# Fitting a helical minibinder to a bacterial β-sheet

A phenylalanine sits among valines and isoleucines on one face of the target, in an oily patch with polar residues at its edge. The target is a bacterial mannose-6-phosphate isomerase type II C-terminal domain-containing protein, possibly just one domain of it. All structures and outcomes here come from computation, not from experiment.

Target sequence: MYHFTEERPWGGFENLLEADTHKVKRLVVKPGQRLSYQLHRKRQEHWFIVSGNGIATIDDKEISIQQGDTLDVAIEQKHRIANTGDEDLIFIEVQIGTYFGEDDIERLSDDYQRA

Starting binder, 72 residues: QSLADMSPAEKARRSRELARSLLEQAERAEDDPRRQVILLAQAFVYAEIARIAGDPEYEAVFDRLYRVAERQ

The predicted pose of the binder on its target:
């Protein structure tokens, strides 16, 4: 059972490390769920897949992911991760940049639009 | 041999050992914060794999990881 710093409709995350120019999170994506397709202008990201199976979409290119895979997300690069398996998809995300606020998130599509 | 090919017990132990090694490398990388954070993230990955695989000693590695992360 995972403790989340913040819950989301697709699962949640725990903040593991926070500093001025980088953050580290552990994210848990529930079976069949996915994050919004989004980009950021002030940070890059590095993803390390811990467990589970899914599909990452990077600038519209779909990449199958599994335990041990790593992916890099550049500033302004469109990205999403989806859990296509029947168990939790767990990954570590490193954010490197100058600003990590949620108002730097530009969502292109979102399964959980407000009602 | 990849972690995926190991027995659960071997995977658990190997993952714990990798996490410890990466953590020790991160402790020696204080002069390179960007490299240090990547090493810590990788150490968290393997500590988590060890926990999921049932390693009986995984907690000690997490305790060290959280202490090192708090100094950031």
């Amino acid at each position: 059972m995972y403790h989340f710093t913040e819950e989301r409709p697709w699962g949640g995350f725990e903040n593991l490390l926070e500093a001025d120019t980088h953050k580290v999170k552990r994210l848990v994506v529930k079976p069949g769920q996915r994050l919004s397709y989004q980009l950021h202008r002030k940070r890059q990201e590095h993803w390390f897949i811990v467990s589970g199976n899914g599909i990452a979409t990077i600038d519209d290119k779909e990449i199958s992911i599994q335990q041990g895979d790593t992916l890099d997300v550049a500033i302004e690069q469109k990205h999403r991760i989806a859990n296509t398996g029947d168990e939790d998809l767990i990954f570590i995300e490193v954010q490197i940049g100058t600003y990590f606020g949620e108002d730097d998130i530009e969502r292109l599509s979102d399964d959980y639009q407000r009602a | 041999q990849s972690l995926a090919d190991m027995s659960p017990a071997e995977k658990a132990r190997r993952s714990r050992e990798l996490a410890r090694s990466l953590l020790e490398q991160a402790e020696r990388a204080e002069d390179d914060p960007r490299r240090q954070v990547i090493l810590l993230a990788q150490a968290f990955v393997y500590a988590e794999i060890a926990r999921i695989a049932g390693d009986p000693e995984y907690e000690a590695v997490f305790d060290r990881l959280y202490r090192v992360a708090e100094r950031q």

The binder lays its second helix across the target's Phe48, Val50, Ile92 and Val94, while its third helix runs beside the target's Leu16 and Leu17. Every replacement is made in the binder, and each mutant is compared with the parent, the best design up to that point.

## The second helix and its neighbours

Is changing arginine 51 to asparagine expected to increase affinity for the target?

Prediction: No; a large decrease is expected. The binder's Arg51 lies near the target's Arg26, a pairing of like charges, whereas asparagine makes no lasting contact. Removing that repulsion might seem helpful, so the contacts do not explain the loss. The starting design remains the parent.

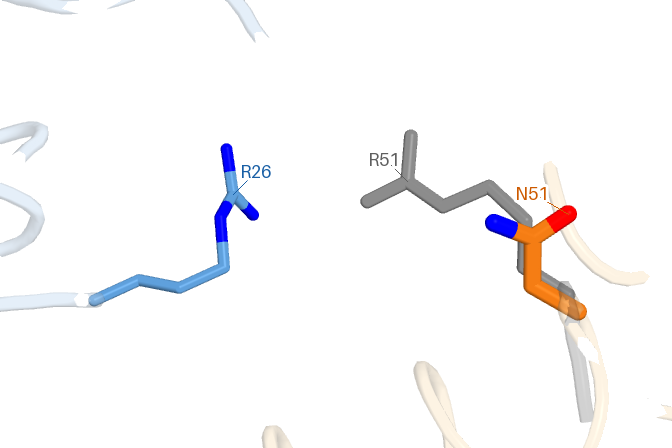
Arginine 51 to asparagine beside the target's Arg26, with the old side chain gray, the new one orange and target residues blue. These views use one predicted model apiece and draw its polar contacts as dashes; the text goes by what most predictions agree on, which may be fewer bonds.

What is the effect on binding of proline 33 to histidine with tyrosine 66 to leucine?

Prediction: Negative, and strongly so. Histidine packs and hydrogen-bonds with the target's His22, which proline only grazes, and leucine keeps tyrosine's contact with the target's Leu16. However, the binder's Val37 and Ile38 both lose the target's Val94. The blame cannot be divided between the replacements.

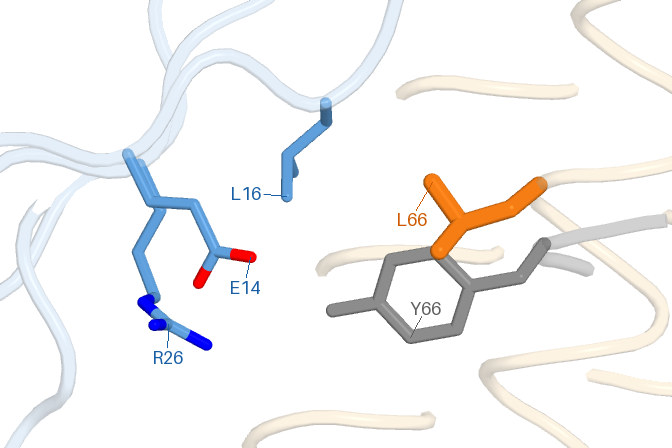
Tyrosine 66 to leucine, with the target's Glu14, Leu16 and Arg26.

Gain, loss or no change from valine 37 to tyrosine with glutamine 72 to leucine?

Prediction: A large loss. In the parent, Val37 rests on the target's His22 and Val94, and Gln72 on its Leu17. The mutant cannot be placed reliably on the target. Tyrosine may be too large for valine's space, but neither replacement is tested alone.

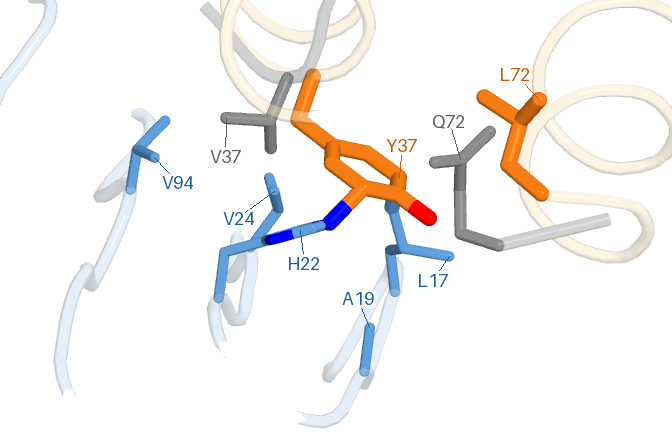
Valine 37 to tyrosine and glutamine 72 to leucine, with the target's Leu17, Ala19, His22, Val24 and Val94.

Should phenylalanine 44 to serine raise affinity?

Prediction: No; a steep fall is expected. The ring lies against the target's Leu16, while serine holds no contact, and packing on the target's Val94 and Leu17 also thins. A small polar side chain probably leaves this hydrophobic surface uncovered.

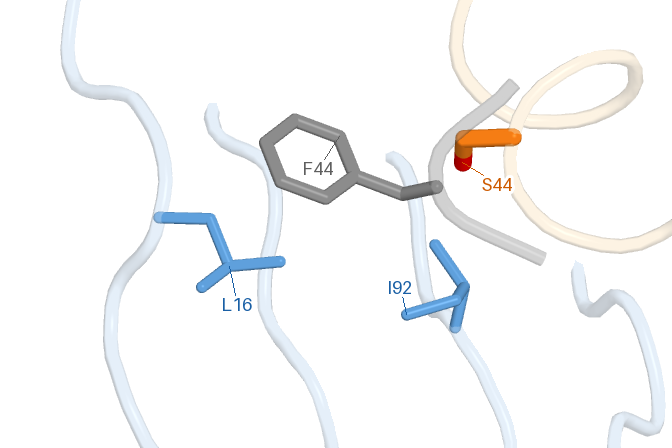
Phenylalanine 44 to serine, with the target's Leu16 and Ile92.

How does lysine 11 to phenylalanine with arginine 51 to tyrosine affect binding?

Prediction: Negative, by a wide margin. The parent's Lys11 brushes the target's Gln67, and its Arg51 is near the target's Arg26. With both charges exchanged for rings, no dependable binding arrangement emerges, leaving no new contacts to show which change matters.

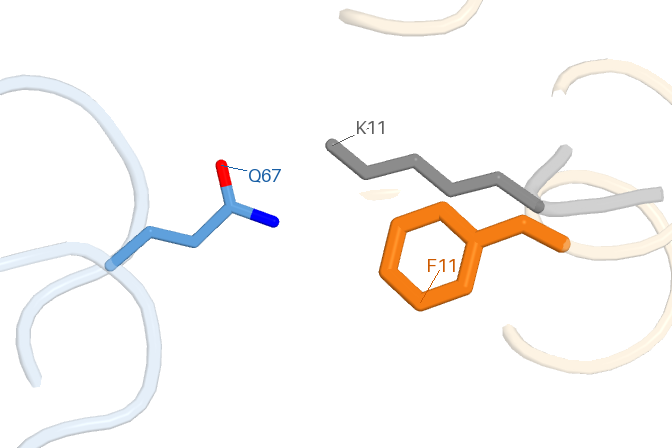
Lysine 11 to phenylalanine, with the target's Gln67.

Does alanine 41 to glutamine bring gain, loss or no change?

Prediction: A large loss. Alanine lightly touches the target's Val24, Phe48, Ile92 and Val94, and the mutant has no trustworthy placement. Those light contacts might suggest spare room, but a longer, polar side chain probably cannot fit among these nonpolar residues.

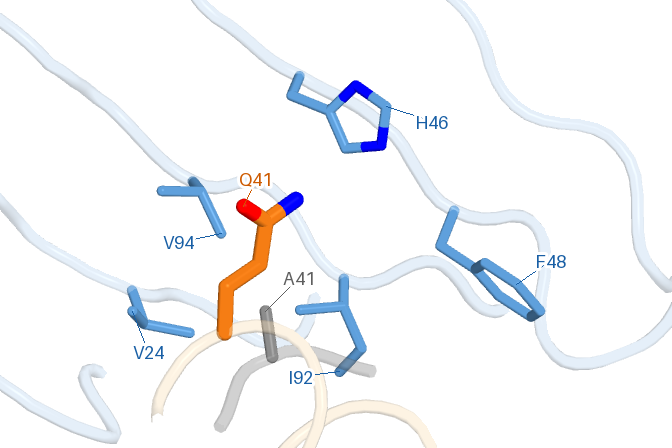
Alanine 41 to glutamine among the target's Val24, His46, Phe48, Ile92 and Val94.

## The tail and third helix

Is glutamine 72 to glutamate expected to strengthen binding?

Prediction: No; a decrease is expected. The terminal glutamine leans on the target's Leu17, and glutamate gives up that contact. The binder's Ile38 also loses the target's His46. A charged side chain may prefer water to leucine.

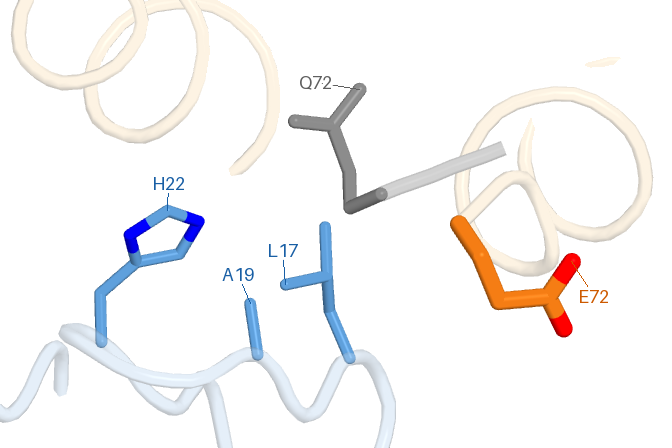
Glutamine 72 to glutamate, with the target's Leu17, Ala19 and His22.

What does phenylalanine 62 to glutamate do to binding?

Prediction: Positive. Both side chains only skim the target's Arg26, and no salt bridge forms. The gains lie elsewhere: the binder's Tyr66 hydrogen-bonds to that arginine and packs against the target's Glu14, and Val37 reaches the target's Leu17. The binder's Arg51 also stops crowding the target's Arg26. Removing the ring may let the neighbours settle. This mutant becomes the parent.

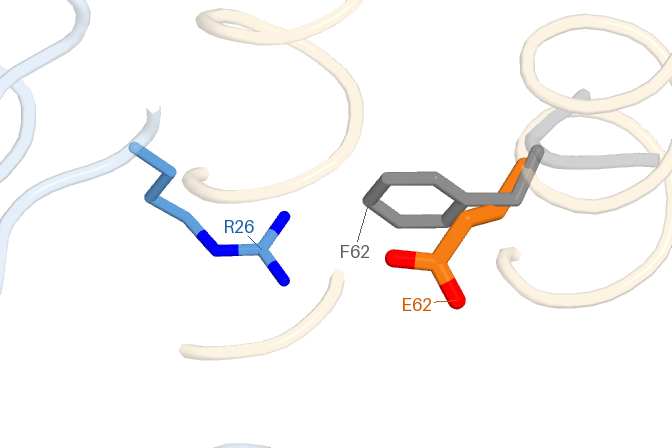
Phenylalanine 62 to glutamate beside the target's Arg26.

## The hydrophobic patch and its flanks

Gain, loss or no change from isoleucine 38 to methionine with valine 45 to alanine?

Prediction: Gain. Isoleucine packs against only the target's Val94 in this parent, while the longer, flexible methionine also covers its His46 and Phe48. Alanine loosens position 45's contact with the target's Phe48, Val50 and Ile92, but the binder's Ala41 and Ile49 now settle on Phe48 and Val50 respectively. The helix may sit more snugly, though neither replacement can take the credit alone. Both are carried into the new parent.

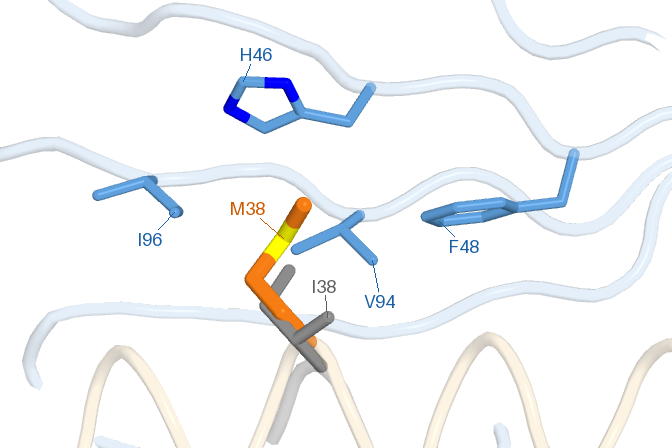
Isoleucine 38 to methionine, with the target's His46, Phe48, Val94 and Ile96.

Is higher affinity expected from arginine 20 to glutamate with alanine 69 to valine?

Prediction: No; little change is expected. Position 20 stays clear of the target with either charge, and valine meets the target's Leu17 just as alanine does. The parent is kept.

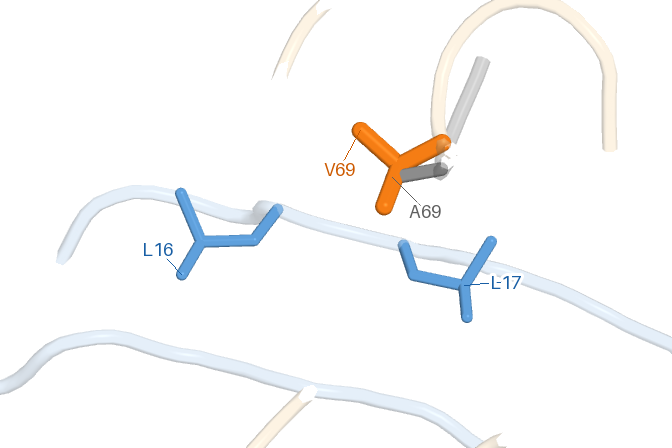
Alanine 69 to valine, with the target's Leu16 and Leu17.

What is the effect of glutamate 62 to leucine on binding?

Prediction: Neutral. Neither side chain keeps a contact with the target. Since leucine serves about as well, the earlier gain here probably owes more to removing phenylalanine than to adding charge. Glutamate stays in the parent.

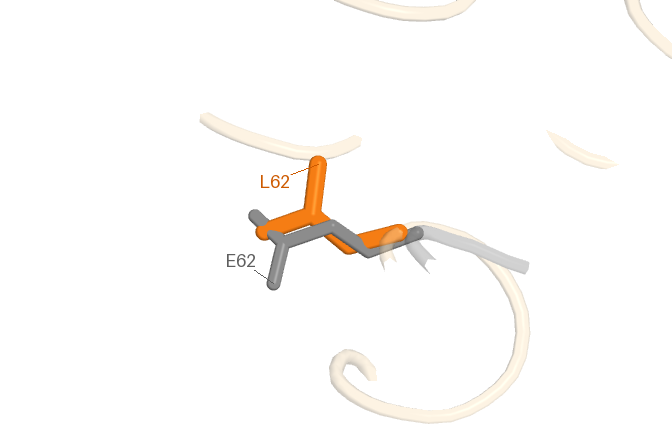
Glutamate 62 to leucine, with no target residue near enough to draw.

Does alanine 41 to valine give gain, loss or no change?

Prediction: A large loss. Valine adds packing on the target's Val24 and Val94 to alanine's contact with Phe48. Yet the binder's Val37, Glu48 and Tyr66 each lose a contact. Together with the glutamine result, this suggests that even modest bulk wedges the helix out of place.

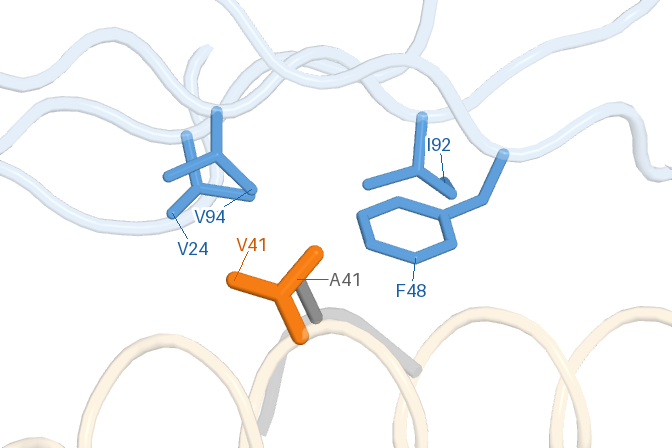
Alanine 41 to valine, with the target's Val24, Phe48, Ile92 and Val94.

Should alanine 45 to tyrosine increase affinity?

Prediction: No; a decrease is expected. Where alanine makes only glancing contact, tyrosine packs against the target's Phe48, Ile49 and Val50 and hydrogen-bonds to the backbone of its Ile49 and Gly68. But the binder's Lys11, Val37 and Met38 each lose a partner, and its Arg51 again nears the target's Arg26. The ring seems to win local contacts at the expense of the overall fit.

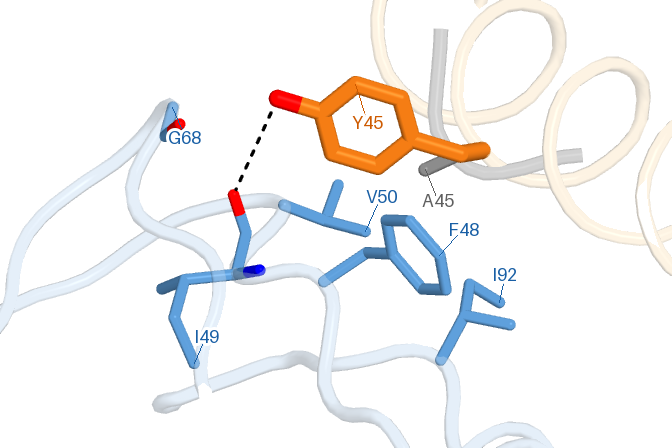
Alanine 45 to tyrosine, with the target's Phe48, Ile49, Val50, Gly68 and Ile92.

## The edges of the site

What is the effect of tyrosine 66 to phenylalanine on binding?

Prediction: Neutral. Losing the hydroxyl removes hydrogen bonds to the target's Glu14 and Arg26, but the ring stays on its Leu16 and adds packing on its Tyr2. Those bonds appear dispensable, or offset by the new contacts. The parent keeps tyrosine.

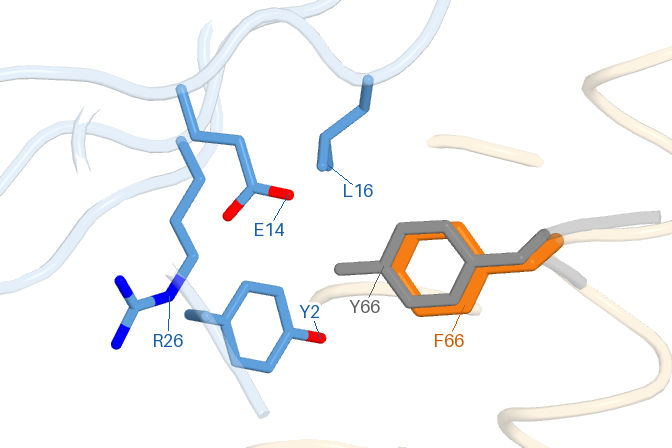
Tyrosine 66 to phenylalanine, with the target's Tyr2, Glu14, Leu16 and Arg26.

Gain, loss or no change from alanine 69 to tyrosine?

Prediction: Loss. Tyrosine keeps alanine's contact with the target's Leu17 and reaches its Glu18. Meanwhile the binder's Tyr66 leaves the target's Leu16, and Met38 leaves the target's Phe48. This spot tolerates valine in the earlier pair, but a ring may be big enough to shift the binder.

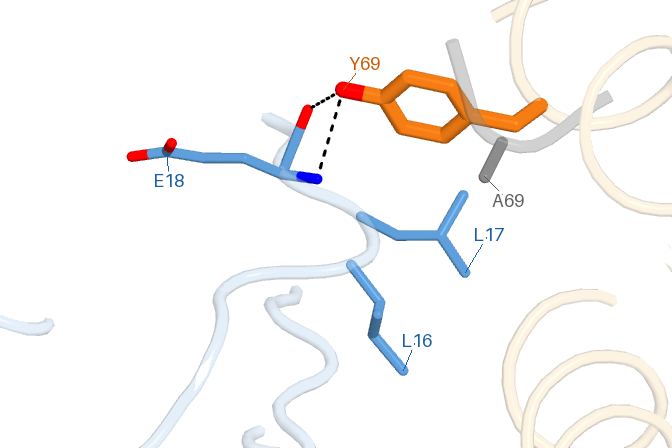
Alanine 69 to tyrosine, with the target's Leu16, Leu17 and Glu18.

Is alanine 41 to leucine with glutamate 48 to leucine expected to tighten binding?

Prediction: No; a large decrease is expected, with no reliable placement on the target. The parent's Ala41 rests on the target's Phe48, while its Glu48 forms a salt bridge with the target's Arg26 and a hydrogen bond with its Tyr2. Leucine can make neither polar interaction. Crowding at position 41 might suffice to explain the result, so the cost at 48 is unknown.

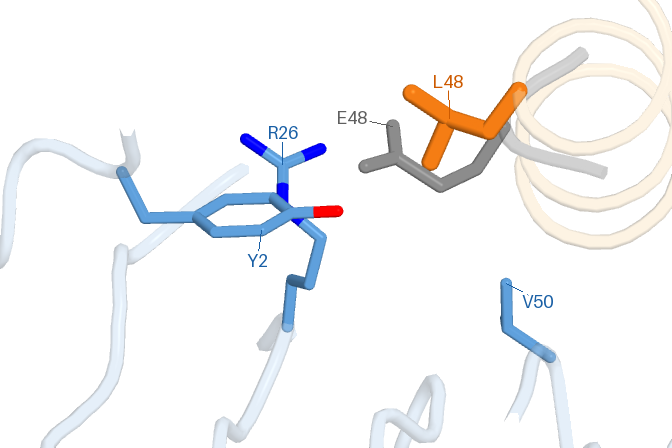
Glutamate 48 to leucine, overlaid on the parent's pose, with the target's Tyr2, Arg26 and Val50.

How does isoleucine 49 to valine with glutamine 72 to phenylalanine affect binding?

Prediction: Neutral. The shorter valine keeps the target's Val50 but loses its Gln67, while phenylalanine keeps the target's Leu17 and adds its Ala19. The effects may be small or may cancel. Neither replacement is carried forward.

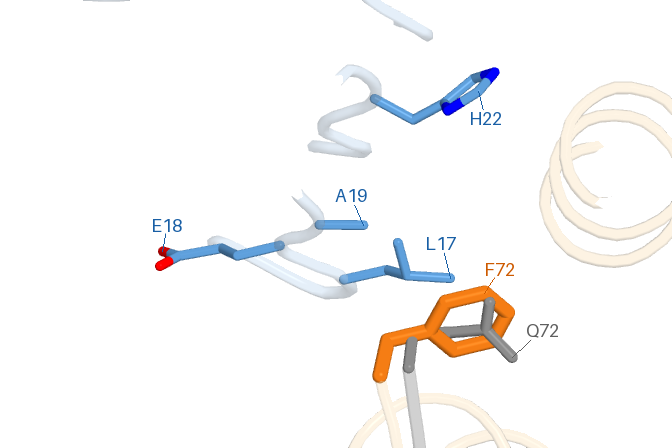
Glutamine 72 to phenylalanine, with the target's Leu17, Glu18, Ala19 and His22.

Does alanine 4 to aspartate with glutamate 48 to glutamine bring gain, loss or no change?

Prediction: Loss. Aspartate hydrogen-bonds to the target's Gln66, which alanine only brushes. Glutamine still packs on the target's Val50 and lies against its Arg26, but the salt bridge is gone, as are the hydrogen bonds from binder positions 48 and 51 to the target's Tyr2. Losing this network is a plausible cause, though the pair is not separated.

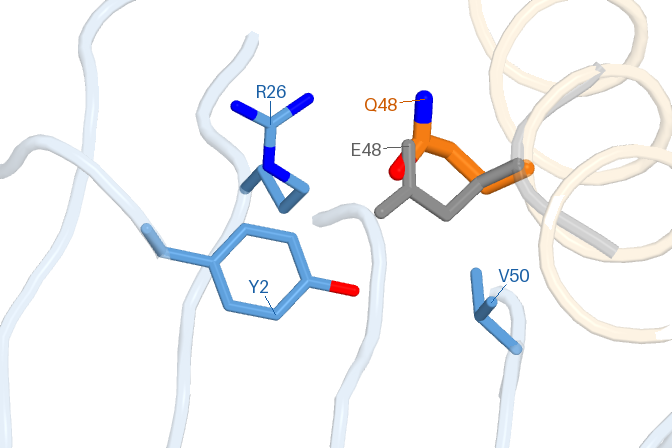
Glutamate 48 to glutamine, with the target's Tyr2, Arg26 and Val50.

Is phenylalanine 44 to leucine with arginine 51 to glutamine expected to raise affinity?

Prediction: No; a decrease is expected. Phenylalanine spans the target's Leu16 and Ile92, whereas leucine reaches only Ile92. Glutamine drops arginine's hydrogen bond to the target's Tyr2, and the binder's Glu48 loses that partner too. Either replacement could be responsible.

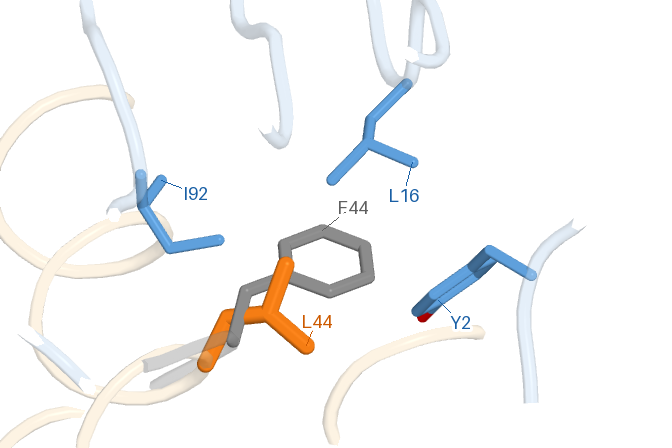
Phenylalanine 44 to leucine, with the target's Tyr2, Leu16 and Ile92.

## What the target wants from a binder

The best design overall carries phenylalanine 62 to glutamate, isoleucine 38 to methionine and valine 45 to alanine. Its modelled interface is confident, and it is predicted to bind far better than the starting design.

Final binder: QSLADMSPAEKARRSRELARSLLEQAERAEDDPRRQVMLLAQAFAYAEIARIAGDPEYEAVEDRLYRVAERQ

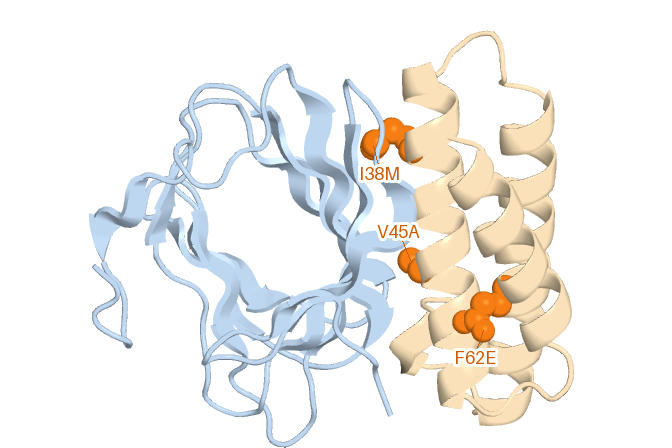
The final complex, with the target pale blue, the binder pale orange and side chains that differ from the start as orange spheres.

The predictions favor a second helix that lies close against the hydrophobic patch. Binder position 41 needs alanine's small size over the target's Phe48, and alanine at 45 works alongside a flexible methionine at 38. Around them, the binder's Val37 covers the target's His22 and Val94, its Ile49 covers Val50, and a large ring at 44 spans Leu16 and Ile92.

At the polar edge, the predictions favor the binder's Glu48 against the target's Arg26 and Tyr2, with Arg51 retained. On the third helix, they favor an aromatic ring at 66, a small residue at 69, and glutamate or leucine over phenylalanine at 62.

They argue against added bulk at 41, tyrosine at 45 or 69, a small polar residue at 44 and glutamate at 72. On this target, extra contacts from one side chain are often outweighed in the models by those its neighbours lose.